The starting design is a nanobody that lies across a helical face of its target, a putative hemerythrin-like protein from Rhodocyclales. Every structure and binding effect described here comes from computer prediction, with no laboratory test behind it.

Target sequence: MQDMTRFEWKPEYSVNDDKIDAQHQELIAIINGLAEQLRAPDASTDDARTVFDHLAAYVTAHFAYEEGRIAEAGYPAELIAAHQAEHNKILRQVQEFEQVFEGGDASVLEQLMPFLYGDWLIHHICGTDKDYVPYITGKR

Starting nanobody: QVQLVESGGGLVQAGGSLRLSCAASGFTKPPLWMYWYRQAPGKEREWVAAIASRSGRTEYADSVKGRFTISRDNAKNTVYLQMNSLKPEDTAVYYCYVYERRDYWGQGTQVTVSA

Here is the predicted structure of the unmutated complex.
Amino acid sequence: MQDMTRFEWKPEYSVNDDKIDAQHQELIAIINGLAEQLRAPDASTDDARTVFDHLAAYVTAHFAYEEGRIAEAGYPAELIAAHQAEHNKILRQVQEFEQVFEGGDASVLEQLMPFLYGDWLIHHICGTDKDYVPYITGKR
Amino acid sequence: QVQLVESGGGLVQAGGSLRLSCAASGFTKPPLWMYWYRQAPGKEREWVAAIASRSGRTEYADSVKGRFTISRDNAKNTVYLQMNSLKPEDTAVYYCYVYERRDYWGQGTQVTVSA
């Protein structure tokens, strides 16, 4: 529960690109804000919906930005496609969690946070994103 | 049977405008998000714009910010894309997209922007 209640930015998450790193940090802040809204005993459902919409929108925009950056940097097309497939999987799951929340199941946080930690933070940011670092930094 | 039907594509000169529509039918509830994507020849499909049904929140790809506007008529389950200041690099097939337990894509509408 300790690891799943709040995410902390760590230097090892960096992809050595100021803008991508700033977007990753902003996503962490949005995720923490949503978790805070969903845990509050007197939280407004409308406030939580607003933050959930913000998360879904920011994930969409961030993934599109990142895909454009790695394409401009010459990341191989087949690796871009695999990266996009992973992005699409994460986005669909965020949309599914939002739909569950809209259905009135406030317990969605218990599944959402472990998913974002495992699939997005650990697997995607700390794993898959590292593969493009030589291309965006020019150190192939 | 869910259906997404795009319309409004065509040929336009650079600097011109087009308005695309996507009519959604067969959903039991209005989708939470509706999206526009596009695919240019030889490129991967890319996201263009998104709109939330409840809040009306919009998001845009950097390449179209300030030129494109997404809007939605929830009563008709129809999303629009107003495209202004069109450039040749906007030439693509434009797709409407919804995720509701699975992916739903329209058939696409061709937009061609000539120099």

Numbering runs sequentially along each chain rather than following an antibody scheme. The binder's CDR1 places Leu32, Trp33 and Tyr35 against the target, while CDR2 contributes Arg54, Ser55, Arg57 and Glu59 around target Asp53 and Ala57. In CDR3, Tyr99 and Asp103 meet target Arg92. From the framework, Trp47 covers target Thr60, Ala61 and Ala64, and Glu44 rests on target Gln84.

Each mutant is built from and compared with the running best, initially the starting design. All mutations are in the binder.

Might the p.Trp33Phe, p.Glu100Arg mutant be expected to bind more poorly?

Result: Yes, much poorer binding is expected. Trp33 lies against target Asp53, Ala56 and Ala57 and hydrogen-bonds to Glu98, a bond phenylalanine cannot make. Arginine also reverses the charge of CDR3's Glu100, which only grazes target Gln99. The mutant has no reliable placement, and either mutation could be responsible.

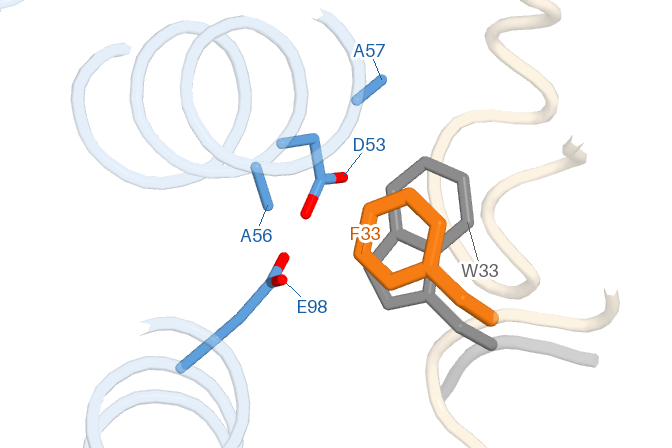
Here p.Trp33Phe appears beside target Asp53, Ala56, Ala57 and Glu98, with the old side chain gray, the new one orange and target residues blue. Here and below, any dashes link polar atoms that lie close in one sampled model; the text goes by what most predictions agree on, which may be fewer bonds.

What is the expected binding outcome of p.Pro30Gly, p.Trp33Ile and p.Glu100Pro?

Result: Probably greatly diminished binding, with no dependable docked position. Isoleucine lacks both the broad ring of Trp33 and its hydrogen-bond donor. Pro30 has no lasting target contact, but removing one proline and adding another may reshape CDR1 and CDR3.

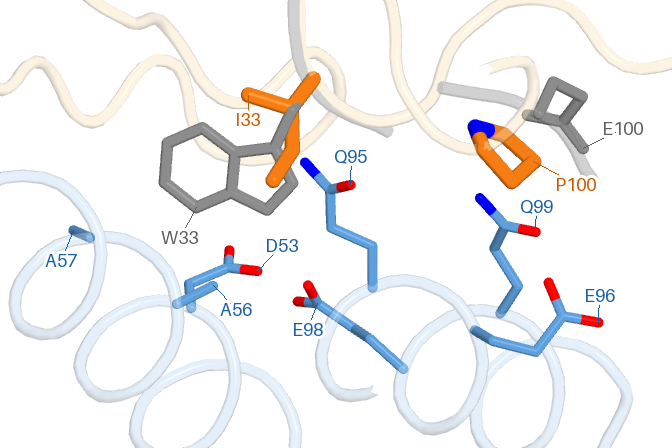
Overlaid on the earlier pose, p.Trp33Ile and p.Glu100Pro appear with target Asp53, Glu98 and Gln99.

Do p.Arg57Ser and p.Tyr99Phe damage the predicted interface?

Result: Yes, predicted binding suffers badly. Arg57 rests on target His54 and Ala57, whereas the short serine makes no lasting contact. Phe99 keeps Tyr99's contacts with target Gln95 and Glu96 and its backbone hydrogen bond to Gln99, but leaves Arg92. Either loss may matter.

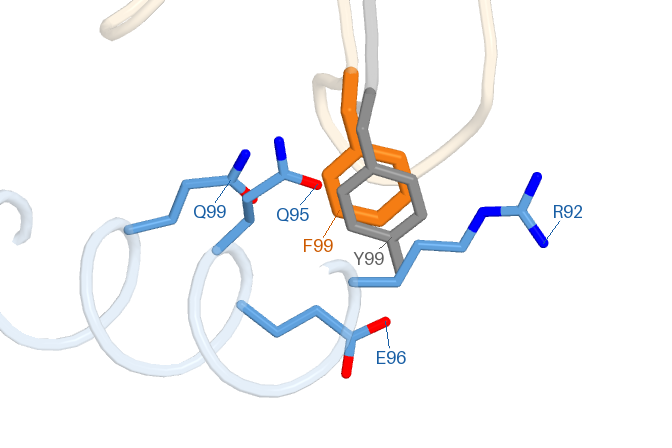
The p.Tyr99Phe site is shown with target Arg92, Gln95, Glu96 and Gln99.

Is p.Ser55His with p.Asp103Gln harmful or helpful?

Result: Very harmful, according to the prediction, which cannot place the binder confidently. Neutral glutamine cannot reproduce Asp103's salt bridge with target Arg92. Histidine may also be too bulky where Ser55 hydrogen-bonds to target Asp53.

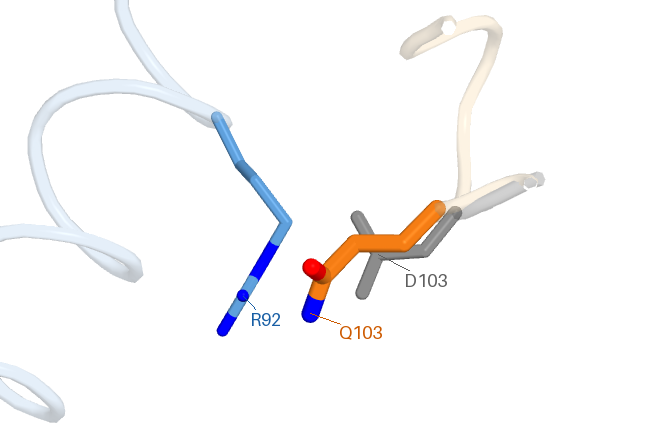
Overlaid on the earlier pose, p.Asp103Gln appears beside target Arg92.

Relative to the running best, is the p.Trp33Phe, p.Arg57Ser, p.Tyr99Phe mutant predicted to bind more tightly or more loosely?

Result: Far more loosely, in the model. This repeats the earlier mutations at positions 57 and 99 and also removes the ring nitrogen with which Trp33 bonds to target Glu98. The docking now becomes uncertain, perhaps because every CDR gives something up.

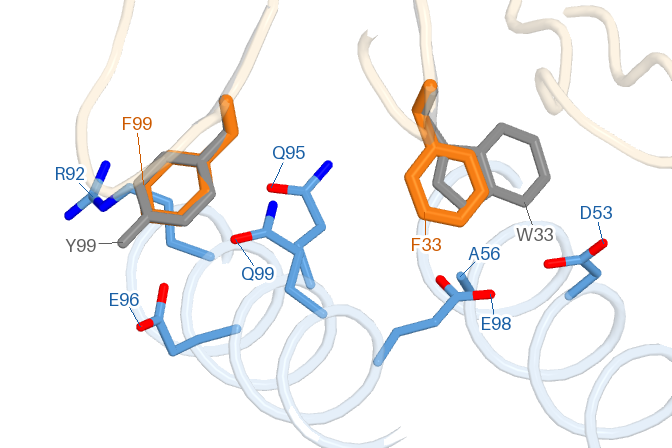
Overlaid on the earlier pose, p.Tyr99Phe and p.Trp33Phe appear with target Asp53, Arg92, Gln95 and Glu98.

True or false: p.Tyr35His, p.Tyr97Gly and p.Tyr99Ser would cost the binder some predicted binding.

Result: True, much predicted binding is lost, and no clear arrangement emerges. Tyr35 hydrogen-bonds to target Gln95, Tyr97 brushes Arg92 and Gln95, and Tyr99 lies against both. Shrinking all these rings plausibly leaves too little surface against that helix.

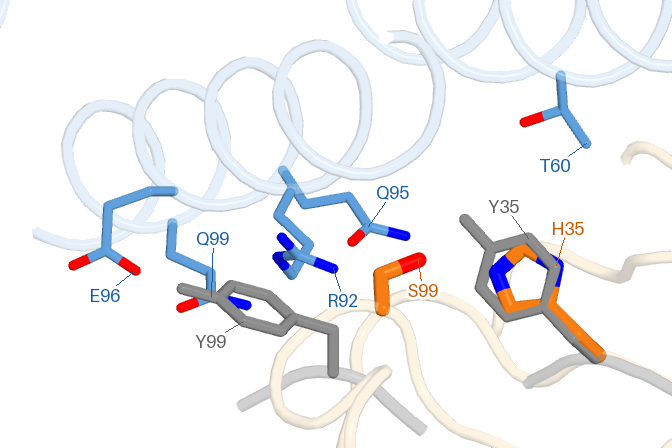
Overlaid on the earlier pose, p.Tyr99Ser and p.Tyr35His appear with target Thr60, Arg92 and Gln95.

Might the p.Glu59Gly, p.Tyr99Phe, p.Glu100Asp mutant be expected to bind more poorly?

Result: Yes, far poorer binding is expected, with the binder's position unresolved. Glycine removes the side chain that Glu59 rests on target Ala57, and Phe99 again lacks the tyrosine hydroxyl. Aspartate merely shortens a peripheral acid, though its effect is not separated here.

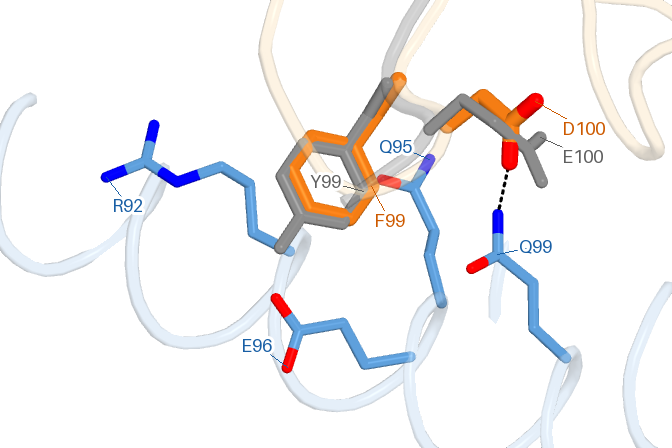
The p.Tyr99Phe and p.Glu100Asp sites are shown with target Arg92, Gln95, Glu96 and Gln99.

What is the expected binding outcome of p.Leu32Phe, p.Glu59His and p.Tyr97Trp?

Result: Probably sharply diminished binding. Leu32 fits against target Glu98, Gln99 and Glu102, where a rigid ring might crowd it. Histidine removes Glu59's negative charge beside target Ala57, and tryptophan enlarges the lightly engaged Tyr97. Without a trustworthy complex, the cause stays open.

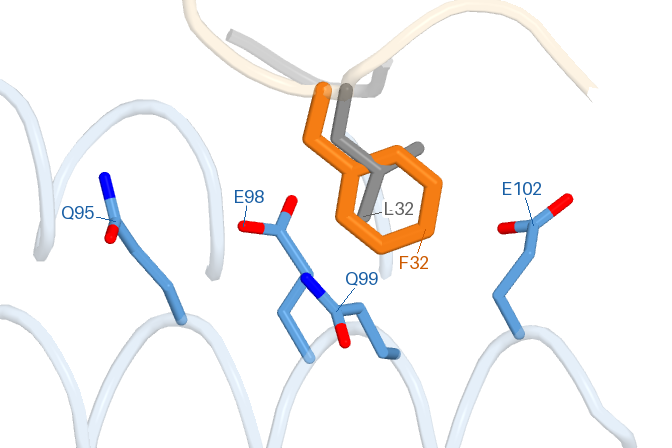
The p.Leu32Phe site is shown with target Gln95, Glu98, Gln99 and Glu102.

Can you tell whether p.Leu32Ile, p.Arg54Gln and p.Ser55Tyr damage the predicted interface?

Result: They do; predicted binding suffers heavily and the docking is unreliable. Arg54 forms salt bridges with target Asp53, Glu98 and Glu102, which neutral glutamine cannot replace. Isoleucine's earlier branching and tyrosine's bulk may also fit their sites poorly.

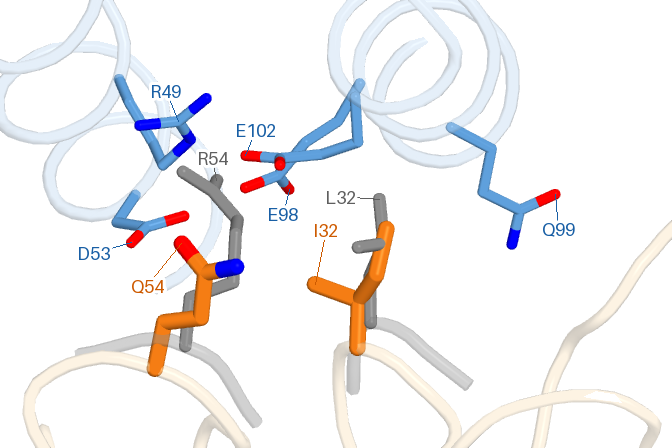
The p.Arg54Gln and p.Leu32Ile sites are shown with target Arg49, Asp53, Glu98 and Glu102.

Is the combination of p.Tyr35Glu, p.Arg54His and p.Arg57Phe harmful or helpful?

Result: Strongly harmful, by prediction, with no settled binding position. Short, mostly neutral histidine seems a poor substitute for Arg54 among the target's acids. Phenylalanine removes Arg57's charge and flexibility, while glutamate replaces the Tyr35 ring with a charge near target Gln95.

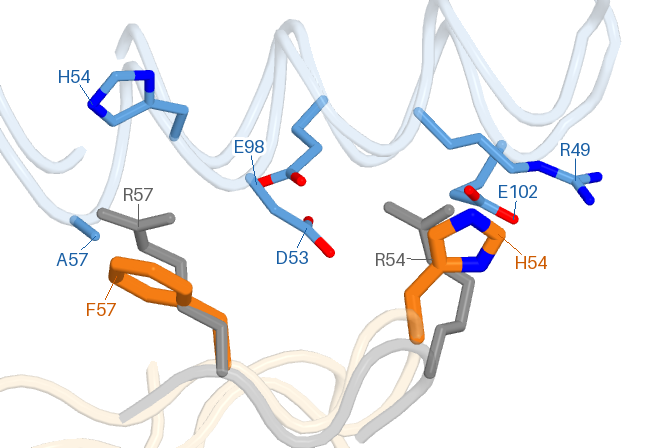
Overlaid on the earlier pose, p.Arg54His and p.Arg57Phe appear with target Asp53, His54, Ala57 and Glu98.

Relative to the running best, is the p.Tyr35Phe, p.Ala52Gly, p.Tyr97Trp mutant predicted to bind more tightly or more loosely?

Result: More tightly, in the model, so it becomes the running best. Phe35 gives up the hydrogen bond to target Gln95 but lies against that residue and Thr60. Trp97 reaches target Leu91, while Gly52 loses alanine's faint touch on target Asp53. Better nonpolar packing is a plausible explanation, though no mutation is tested alone. Trp97 also appears in an earlier, much weaker mutant, so it does not guarantee a predicted gain.

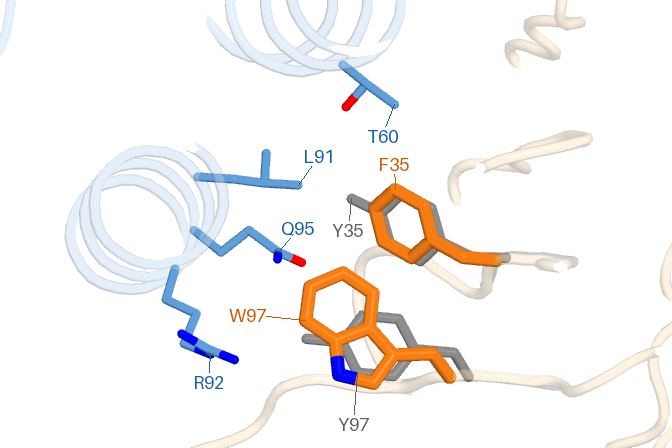
The p.Tyr35Phe and p.Tyr97Trp sites are shown with target Thr60, Leu91, Arg92 and Gln95.

True or false: p.Arg54Glu and p.Arg57Ile would cost the binder some predicted binding.

Result: True, the predicted loss is large and the placement uncertain. In the running best, Arg54 pairs with target Glu102 while sitting near the like-charged Arg49. Glutamate might suit Arg49, but would probably be repelled by the surrounding acids. Isoleucine also shortens Arg57's reach toward target His54 and Ala57.

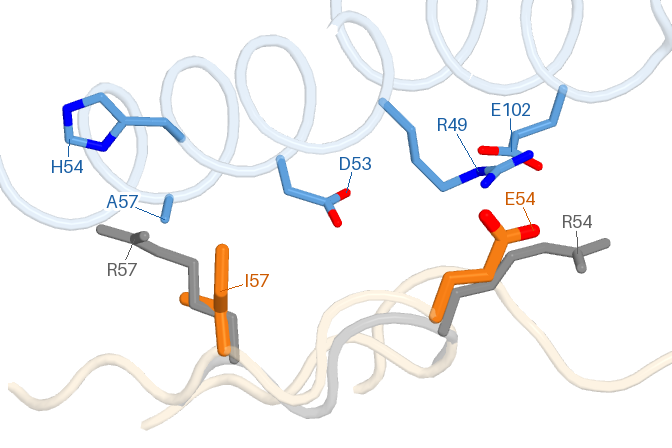
Overlaid on the earlier pose, p.Arg54Glu and p.Arg57Ile appear with target Arg49, His54, Ala57 and Glu102.

Might the p.Ser55Ala, p.Glu100Asp mutant be expected to bind more poorly?

Result: No, it is expected to bind better and becomes the running best. Ala55 drops serine's hydrogen bond to target Asp53, and Asp100 only skims target Gln99, as glutamate does. These contacts do not explain the gain. Binder Arg54 now pairs with target Asp53 and Glu98 again, as well as Glu102, which may contribute.

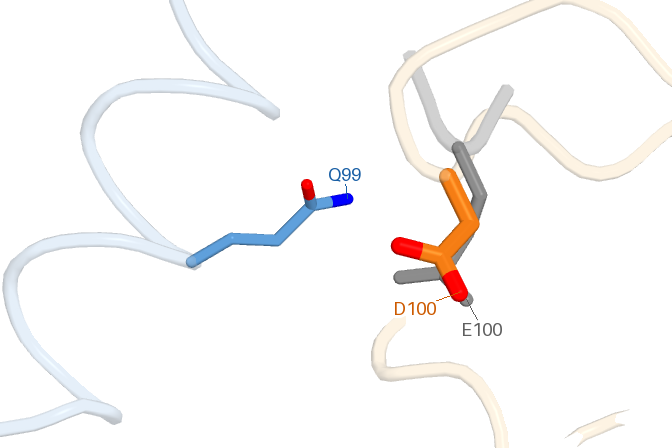
The p.Glu100Asp site is shown beside target Gln99.

What is the expected binding outcome of p.Phe35Tyr and p.Arg54Tyr?

Result: Probably much diminished binding, with no convincing complex. Phe35 now touches target Thr60, Leu91 and Gln95, and a restored hydroxyl might disturb that packing. However, the starting design docks with Tyr35, so losing Arg54's salt bridges seems the likelier cause.

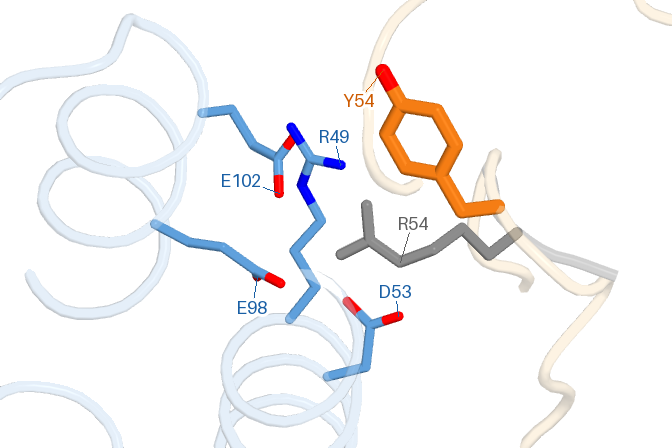
Overlaid on the earlier pose, p.Arg54Tyr appears with target Arg49, Asp53, Glu98 and Glu102.

Do p.Trp33Tyr, p.Arg54Lys and p.Glu59Ser damage the predicted interface?

Result: Yes, predicted binding suffers severely, and the binder's position is doubtful. Lysine keeps the charge but lacks the broad guanidinium group that spans the target's acids. Tyrosine may misplace Trp33's hydrogen bond to target Glu98, and serine may fall short of target Ala57.

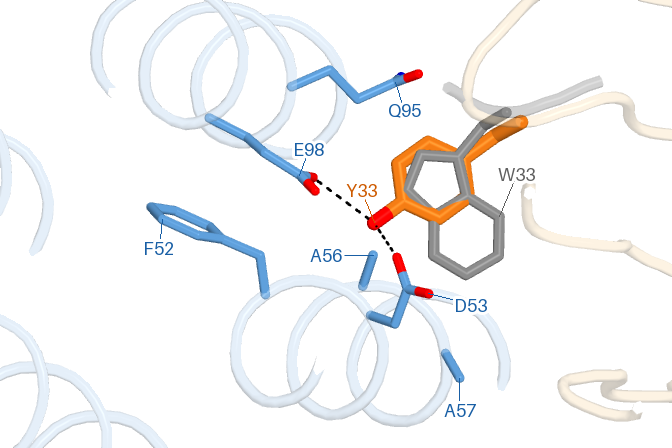
The p.Trp33Tyr site is shown with target Phe52, Asp53, Ala56, Ala57 and Glu98.

Is p.Phe35Leu with p.Arg57Gln harmful or helpful?

Result: Very harmful, the model suggests, again without a dependable placement. Leucine stays nonpolar but offers no flat ring to target Thr60, Leu91 and Gln95. Glutamine removes the charge of Arg57, which now lies against target Asp53 and His54. Either change could account for the loss.

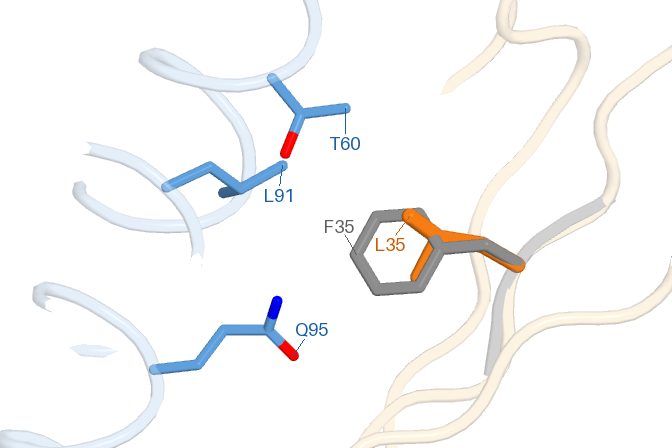
Overlaid on the earlier pose, p.Phe35Leu appears with target Thr60, Leu91 and Gln95.

The best design overall carries p.Tyr35Phe, p.Ala52Gly, p.Ser55Ala, p.Tyr97Trp and p.Glu100Asp. It is predicted to bind better than the starting design, with a confidently modelled interface.

Final nanobody: QVQLVESGGGLVQAGGSLRLSCAASGFTKPPLWMFWYRQAPGKEREWVAAIGSRAGRTEYADSVKGRFTISRDNAKNTVYLQMNSLKPEDTAVYYCWVYDRRDYWGQGTQVTVSA

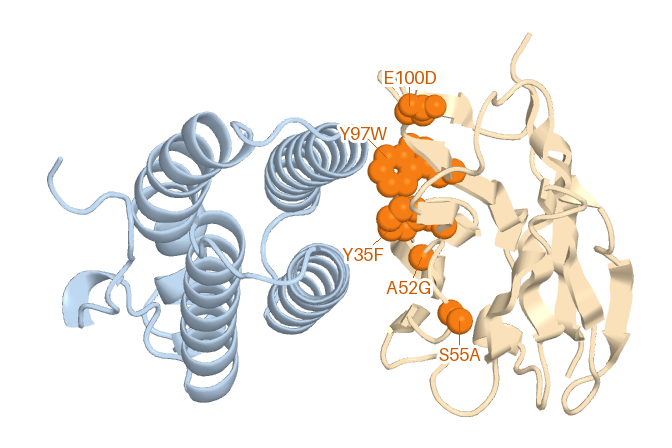
The whole final complex shows the target in pale blue and the binder in pale orange, with side chains that differ from the start as orange spheres.

Against this target, the predictions favor aromatic packing flanked by complementary charges. Binder Trp33 covers target Ala56 and Ala57 while bonding to Glu98, and Phe35 and Trp97 meet around target Leu91. Tyr99 lies along target Arg92 and Gln95 and hydrogen-bonds to Glu96 and Gln99. Arginine suits binder position 54, facing target Asp53, Glu98 and Glu102, and position 57, beside target Asp53 and His54. An acid at binder position 103 pairs with target Arg92. Leu32, Glu59 and the framework's Glu44 and Trp47 complete the binder's contact surface.

The predictions accept small residues at binder positions 52 and 55, and the hydroxyls of Tyr35 and Ser55 appear dispensable. They disfavor every mutant that replaces Trp33, Arg54, Arg57 or Tyr99, even conservatively, along with those that put bulk at position 55 or alter Leu32, Glu59 or Asp103. Because mutations always come in groups, the case for any single position remains an inference.